# Editing a minibinder against SecB

The starting design is a 65-residue minibinder that lays its first strand along a strand of its target, the protein-export protein SecB from Thalassospira. In what follows, structures and effects on binding are inferred by computation, not observed.

The target sequence: MADENTTGAEGAAEQQQQPAANPITIHTQYIKDLSFENPNAPESVALQQQPKINIDVDVEARTTQDQKLHEVTIKINVKADVADKVAFIAELQYGAVVTLNVSDEHRLPVLMIEVPRLLFPYVRKIIADLTADGGFPPLMMQQIDFADLFRKKFAKKMEGQPAGNA

The starting binder: GIQYSLDSKGTLYVRDIDGGDSPPYAINLDKVDPDDFYAMLSELHAAESSEEFERIMDEFMAKLQ

The two are predicted to dock like this:
Amino acid sequence: MADENTTGAEGAAEQQQQPAANPITIHTQYIKDLSFENPNAPESVALQQQPKINIDVDVEARTTQDQKLHEVTIKINVKADVADKVAFIAELQYGAVVTLNVSDEHRLPVLMIEVPRLLFPYVRKIIADLTADGGFPPLMMQQIDFADLFRKKFAKKMEGQPAGNA
Amino acid sequence: GIQYSLDSKGTLYVRDIDGGDSPPYAINLDKVDPDDFYAMLSELHAAESSEEFERIMDEFMAKLQ
Repeated sequence: MADENTTGAEGAAEQQQQPAANPITIHTQYIKDLSFENPNAPESVALQQQPKINIDVDVEARTTQDQKLHEVTIKINVKADVADKVAFIAELQYGAVVTLNVSDEHRLPVLMIEVPRLLFPYVRKIIADLTADGGFPPLMMQQIDFADLFRKKFAKKMEGQPAGNA
Repeated sequence: GIQYSLDSKGTLYVRDIDGGDSPPYAINLDKVDPDDFYAMLSELHAAESSEEFERIMDEFMAKLQ
């Protein structure tokens, strides 16, 4: 009994193709690098003063194998100081491999804005857990406006805004 | 492939992953016309060699002078 002959008569009743439901597919996520330093312990942990926090955020994107996969990495560097001494230093590089189903003109904005936005809750949790394990109050990072980081004029251009008020 | 890196100061670094130890091109996004940037990206995404990558980037950087 040979029933492997699949008929090609798929229901073509829908004239308009549905747009792709997943313009971004995240295949895997991972910590690429993680470090925590508390060089002035135990004194740093006993301080009652609120530390001065400096946070630097970088976003990196690159194409991996076949130019069909992209890796997006959020790089976080945190330095906390009290009275001109280091309280702690935390570093995180958090990566994800993604596939995009978007037009070519949207590829870079999606990689630099939308993908990092999707990854940020994990980054926030890792940093909070890391600093808490380090003996400090958990550092709860505020929302990052990745569109602003990529410069709103490029985002406005993608929306078709005129450059007349430049 | 191509690697893009955006720092918190608004500098976009563009590097050809296949181009060895060449330093990345640094672009200050505050000083770039969006139309010129998009046009450069379209050419860059179609580039098929490190030489083509370098030519496109060199021409773009020269426009920023």

Binder Ile2, Tyr4 and Leu6 make backbone hydrogen bonds with target Thr63, Ala61 and Val59, pairing the strands in antiparallel fashion. Further along the binder, a loop and the first helix rest against SecB's Leu108 and its stretch from Phe150 to Lys157. Binder Asp30 and Asp35 form salt bridges with target Arg151 and Lys157, respectively.

Each step edits the binder and is compared with the template, the best design up to that point.

## Step 1: leucine 6 to phenylalanine

Changing leucine 6 to phenylalanine is predicted to be very unfavorable for binding. In the template, this first-strand leucine pairs with target Val59 and nestles against target Met112, Leu149 and Phe150. The variant cannot be placed reliably on SecB. Phenylalanine is also hydrophobic, so the likely difficulty is fitting a larger, rigid ring into this space. Leucine stays.

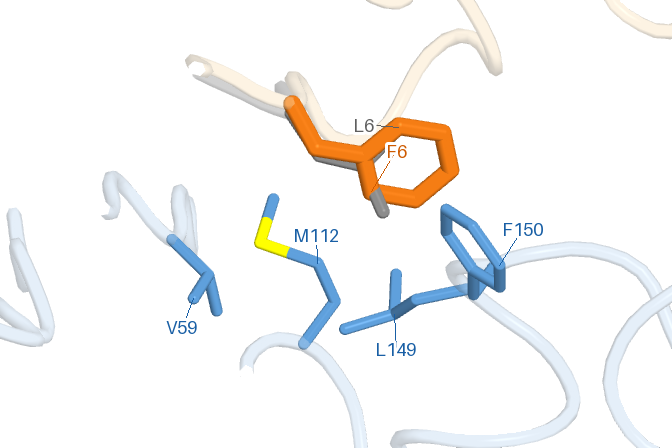
Leucine 6 to phenylalanine, with the old side chain in gray, the new one in orange and target Val59, Met112, Leu149 and Phe150 in blue. Only one of the repeated predictions is pictured each time, with dashes for its possible hydrogen bonds; the discussion ignores those that don't recur across predictions.

## Step 2: leucine 6 to phenylalanine and aspartate 30 to histidine

What leucine 6 to phenylalanine and aspartate 30 to histidine do to predicted binding is weaken it sharply. No dependable arrangement of the complex emerges. Histidine lacks the negative charge that lets the binder's loop residue Asp30 bridge to target Arg151. However, the phenylalanine is very damaging alone, so this pair says little about histidine. Neither edit is kept.

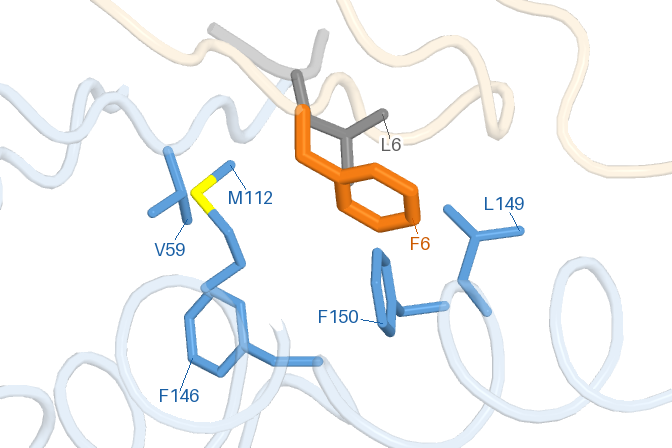
Leucine 6 to phenylalanine, shown with target Val59, Met112, Phe146, Leu149 and Phe150.

## Step 3: serine 5 to methionine and phenylalanine 37 to tyrosine

Serine 5 to methionine with phenylalanine 37 to tyrosine probably impairs binding severely, according to the model. In the template, binder Ser5 lies against target Glu60, while Phe37, in the binder's first helix, packs on target Leu108 and Phe154. The variant's position is uncertain. Tyrosine may force a hydroxyl into an oily contact, and methionine offers no charge to complement the glutamate, but either could be responsible. Both are dropped.

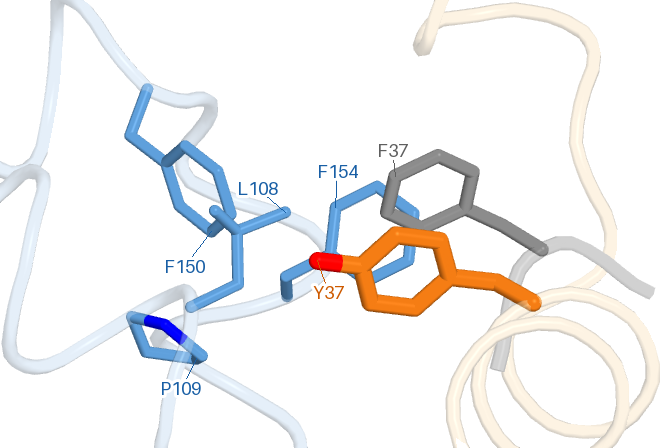
Phenylalanine 37 to tyrosine, beside target Leu108, Pro109, Phe150 and Phe154.

## Step 4: leucine 41 to tyrosine

Leucine 41 to tyrosine is computed to be roughly neutral for binding. This residue of the binder's first helix rests on target Leu108 before and after. Elsewhere, binder Ser5 gains a hydrogen bond to target Glu60 and binder Tyr38 meets target Lys157, without a clear net benefit. Position 41 appears to have room for a ring, but the template retains leucine.

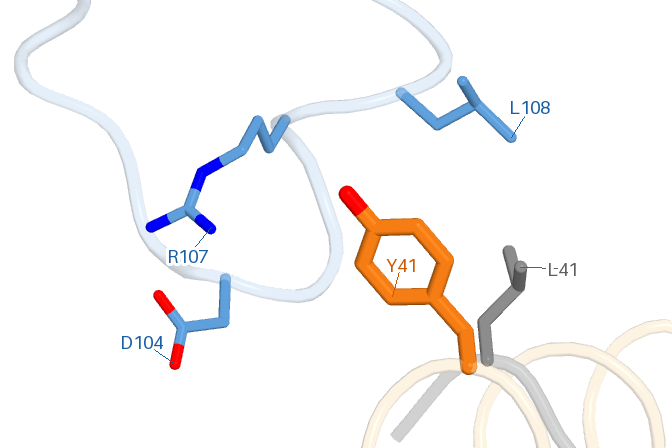
Leucine 41 to tyrosine, near target Asp104, Arg107 and Leu108.

## Step 5: leucine 6 to arginine

What leucine 6 to arginine is expected to do to binding is weaken it greatly. The model no longer settles on a placement for the binder. Arginine would bring a long, charged side chain among target Met112, Leu149 and Phe150, which probably cannot compensate it for the water it must shed. The edit is discarded.

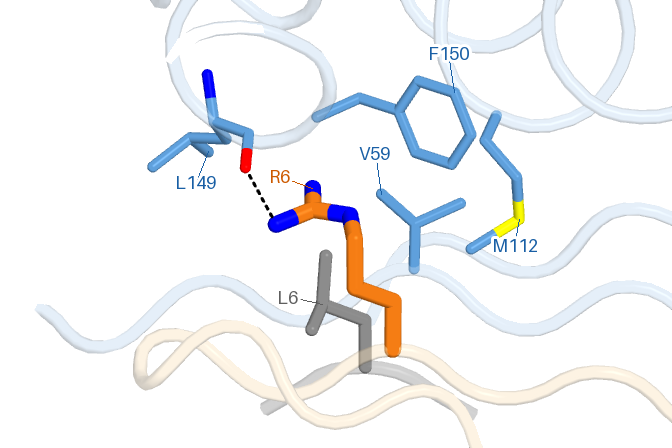
Leucine 6 to arginine, with target Val59, Met112, Leu149 and Phe150.

## Step 6: leucine 6 to tyrosine

Leucine 6 to tyrosine probably impairs binding, and the predicted loss is large. Again there is no trustworthy bound structure. Tyrosine combines the bulk of phenylalanine with a polar tip. Together, the substitutions here suggest that the hydrophobic patch around target Met112 selects for size and shape as well as oiliness. Leucine remains.

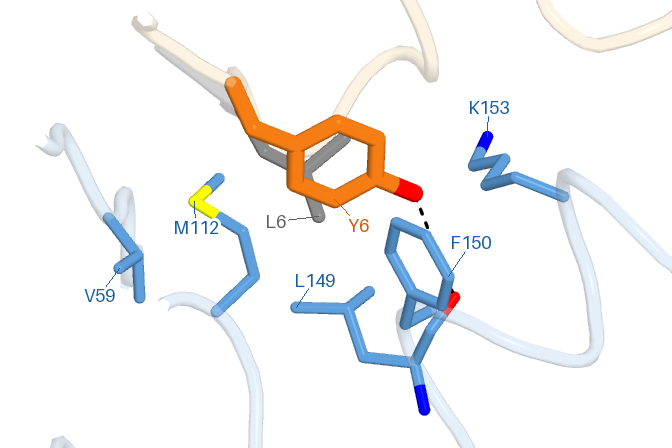
Leucine 6 to tyrosine, with target Val59, Met112, Leu149, Phe150 and Lys153.

## Step 7: tyrosine 4 to phenylalanine

Tyrosine 4 to phenylalanine is predicted to be about neutral for binding. Either residue, in the binder's first strand, makes the backbone hydrogen bond with target Ala61 and packs on target Leu108. Only the hydroxyl differs, so it seems to contribute little. With nothing gained, the template keeps tyrosine.

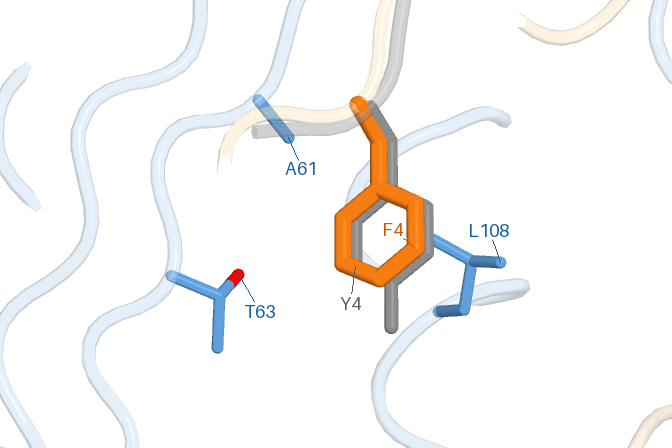
Tyrosine 4 to phenylalanine, beside target Ala61, Thr63 and Leu108.

## Step 8: serine 5 to proline and aspartate 30 to phenylalanine

What serine 5 to proline and aspartate 30 to phenylalanine do to modelled binding is weaken it drastically. How this variant would sit is unresolved. Proline lacks a backbone amide hydrogen and tends to distort strands, and here it falls between residues that pair with SecB. Phenylalanine, meanwhile, cannot form the salt bridge to target Arg151. Both explanations are plausible, and both edits are set aside.

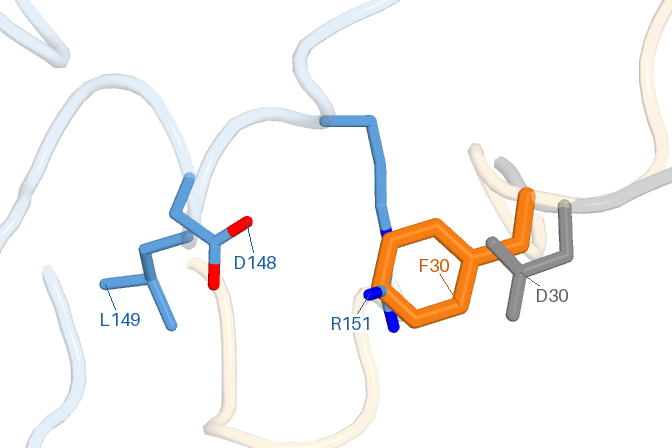
Aspartate 30 to phenylalanine, laid onto the template's pose near target Asp148, Leu149 and Arg151.

## Step 9: leucine 29 to asparagine and leucine 41 to phenylalanine

Leucine 29 to asparagine with leucine 41 to phenylalanine probably impairs binding, the computation indicates. In the template, the binder's loop residue Leu29 packs against target Phe150, Arg151 and Phe154, and binder Leu41 against target Leu108. The variant has no reliable placement. Since position 41 tolerates tyrosine, suspicion falls on putting a polar amide against the target's phenylalanines, though that edit is not tested alone. The template stands.

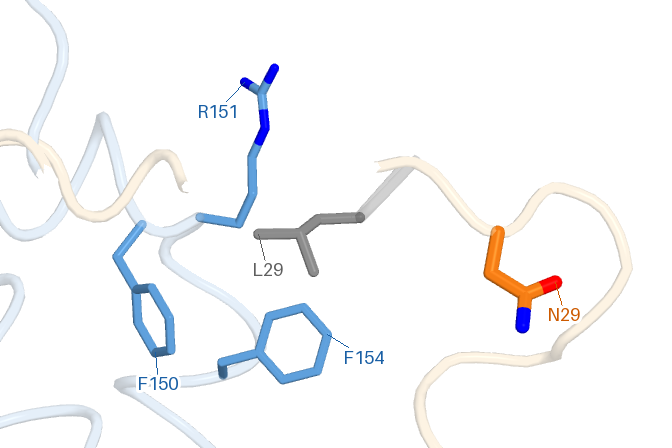
Leucine 29 to asparagine, laid onto the template's pose beside target Phe150, Arg151 and Phe154.

## Step 10: tyrosine 4 to histidine

Tyrosine 4 to histidine is expected to be strongly unfavorable for binding. The tyrosine packs on target Leu108, whereas with histidine the whole docking becomes doubtful. Because phenylalanine is tolerated, the lost hydroxyl is an unlikely cause. More probably, histidine's smaller, more polar ring is a poor partner for the target's leucine. Tyrosine stays.

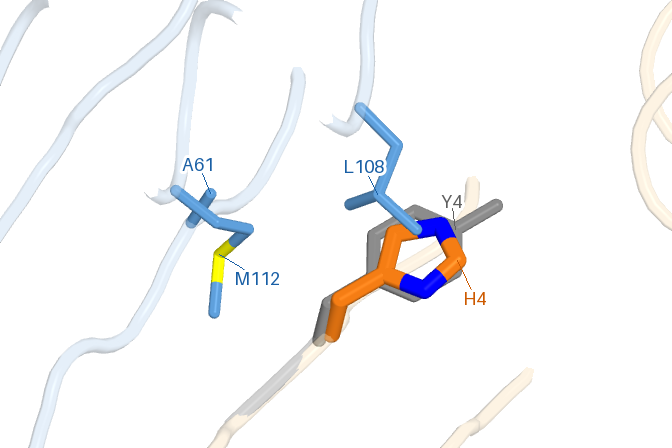
Tyrosine 4 to histidine, with target Ala61, Leu108 and Met112.

## Step 11: leucine 29 to phenylalanine and phenylalanine 37 to isoleucine

What leucine 29 to phenylalanine and phenylalanine 37 to isoleucine do to computed binding is weaken it greatly. Both original residues press on target Phe154, and the variant yields no convincing complex. Each edit preserves hydrophobicity but alters shape, so the ring may crowd the loop, or isoleucine may leave a gap beside the helix. Their effects cannot be separated, and neither is kept.

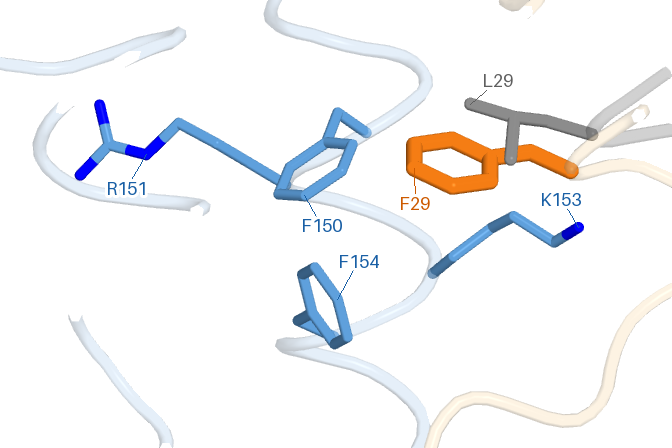
Leucine 29 to phenylalanine, with target Phe150, Arg151, Lys153 and Phe154.

## Step 12: aspartate 7 to asparagine

Aspartate 7 to asparagine probably improves binding, by the model's estimate. Before and after, this first-strand residue only grazes target Val57, Asp58 and Leu149. Elsewhere, binder Tyr38 gains a hydrogen bond to the backbone of target Phe154. The local contacts do not explain the gain, although removing a negative charge near target Asp58 may ease repulsion. This variant becomes the template.

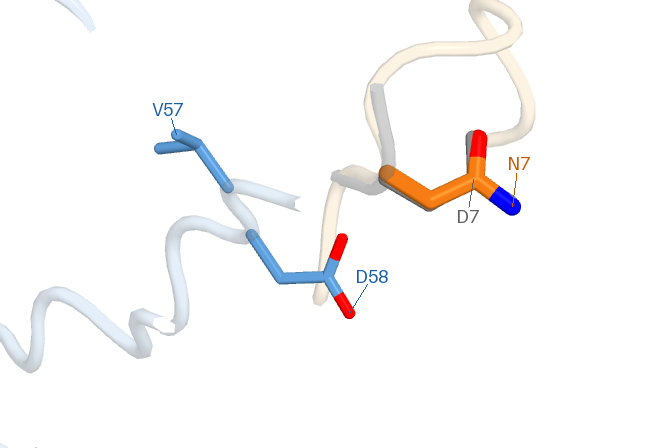
Aspartate 7 to asparagine, next to target Val57 and Asp58.

## Step 13: glutamine 3 to glutamate and aspartate 18 to asparagine

Glutamine 3 to glutamate with aspartate 18 to asparagine is predicted to be unfavorable for binding. In the binder's first strand, Gln3 hydrogen-bonds to target Glu60. Glutamate still packs on target Glu60 and Arg62, but replaces that bond with a close approach of like charges. Binder loop position 18 loses its faint contact with target Gln65, while binder Pro34 picks up target Lys157. Repulsion is the likelier cause, though it is not isolated. Both edits are left behind.

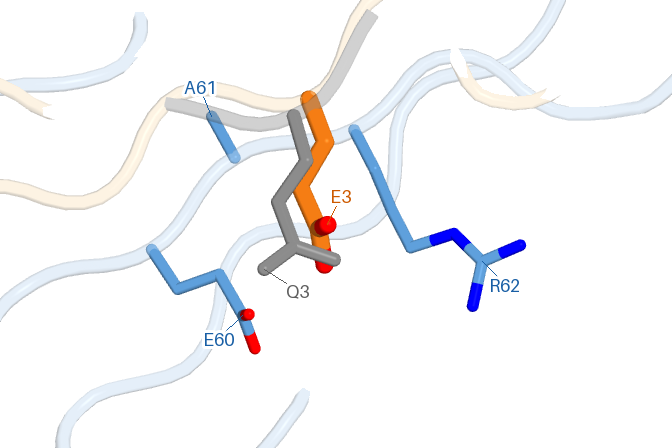
Glutamine 3 to glutamate, facing target Glu60, Ala61 and Arg62.

## Step 14: serine 5 to arginine and proline 34 to valine

What serine 5 to arginine and proline 34 to valine do to predicted binding is strengthen it. In the current template, binder Ser5 just brushes target Val59 and Glu60. Arginine packs on that glutamate and forms a salt bridge with target Asp58, although it also approaches the positive charge of target Lys75. In the binder's first helix, valine preserves proline's packing on target Lys153 and Phe154 and adds Lys157. Either edit could supply the benefit, and both enter the template.

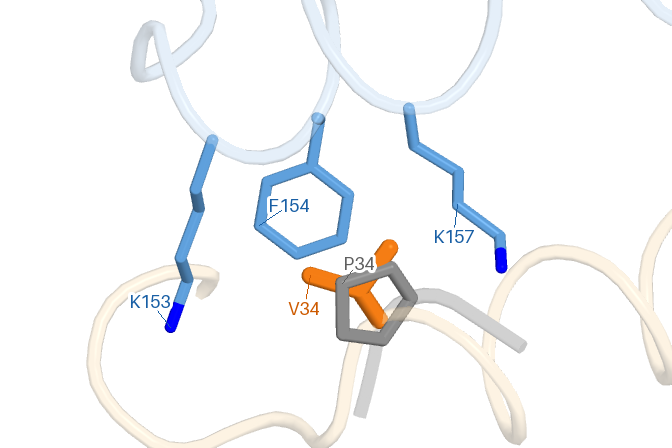
Proline 34 to valine, against target Lys153, Phe154 and Lys157.

## Step 15: leucine 12 to asparagine and leucine 41 to histidine

Leucine 12 to asparagine with leucine 41 to histidine probably impairs binding badly, as modelled. Leu12, in the binder's second strand, has only marginal contact with target Met112, while binder Leu41 rests on target Leu108. The variant cannot be positioned with confidence. Those modest contacts hardly explain so large a loss; one possibility is that Leu12 supports the binder's own fold. Neither edit carries forward.

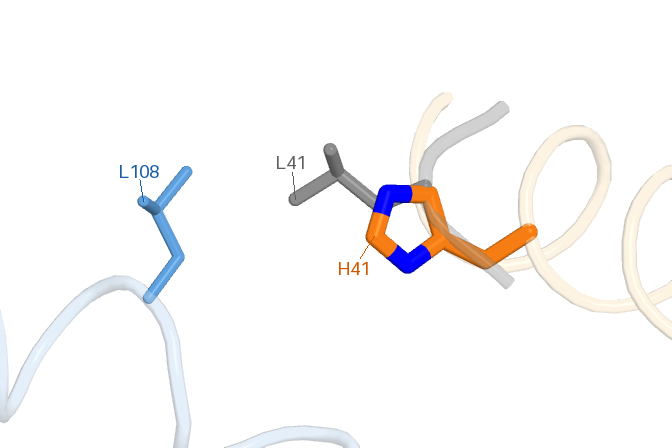
Leucine 41 to histidine, laid onto the template's pose beside target Leu108.

## Step 16: valine 32 to alanine and leucine 41 to asparagine

Valine 32 to alanine with leucine 41 to asparagine is computed to be favorable for binding. At binder loop position 32, alanine retains the backbone hydrogen bond to target Lys153 but gives up packing on target Phe154. Asparagine at 41 scarcely reaches target Leu108. Both edits reduce contact, so the contacts do not account for the gain. Perhaps the loop and helix settle more comfortably. Both are kept.

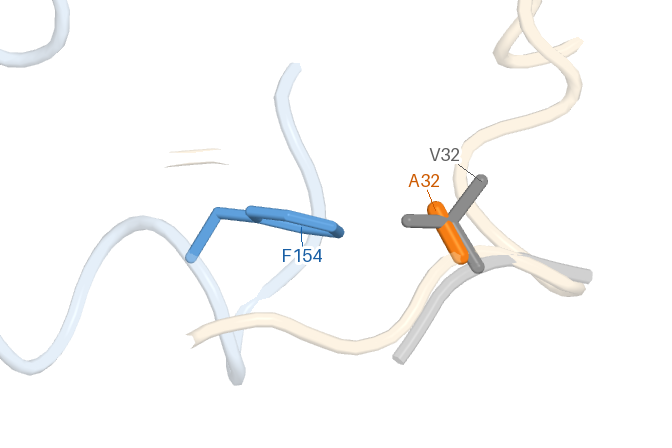
Valine 32 to alanine, near target Phe154.

## The resulting design

The last template is the best design overall, with a confidently modelled interface and much better predicted binding than the start. It carries serine 5 to arginine, aspartate 7 to asparagine, valine 32 to alanine, proline 34 to valine and leucine 41 to asparagine.

Its sequence: GIQYRLNSKGTLYVRDIDGGDSPPYAINLDKADVDDFYAMNSELHAAESSEEFERIMDEFMAKLQ

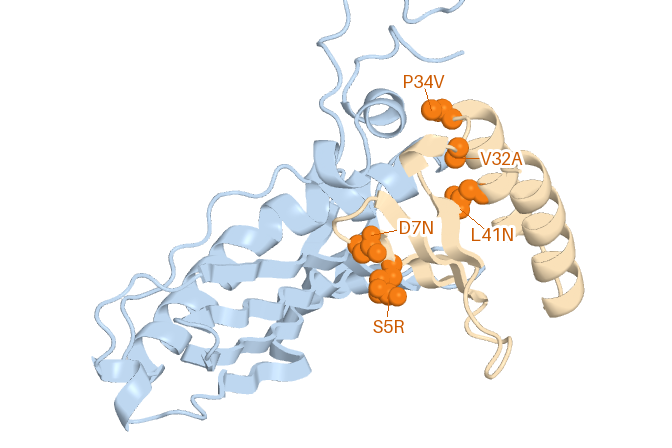
The whole final complex, with SecB in pale blue, the binder in pale orange and side chains that differ from the start as orange spheres.

## What SecB wants from a binder

The predictions favor a regular binder strand paired with target Val57 through Thr63. On its hydrophobic side, they favor leucine at binder position 6, against target Met112, Leu149 and Phe150, and tyrosine or phenylalanine at 4, against target Leu108. Large rings or arginine at 6, and histidine at 4, are best avoided.

Near target Asp58 and Glu60, they favor neutral or positive binder side chains over acids: glutamine at 3, arginine at 5 and asparagine at 7. Only the last is supported by a single edit.

Around target Phe154, the favored designs retain binder Leu29 and Phe37, joined by Val34 and Tyr38, while binder Asp30 and Asp35 bridge to target Arg151 and Lys157. Every variant altering position 29, 30 or 37 fares worse, though always with a second edit present, so keeping them is the cautious choice. Positions 32 and 41 appear not to need large hydrophobic side chains, and the predictions favor alanine and asparagine there as a pair.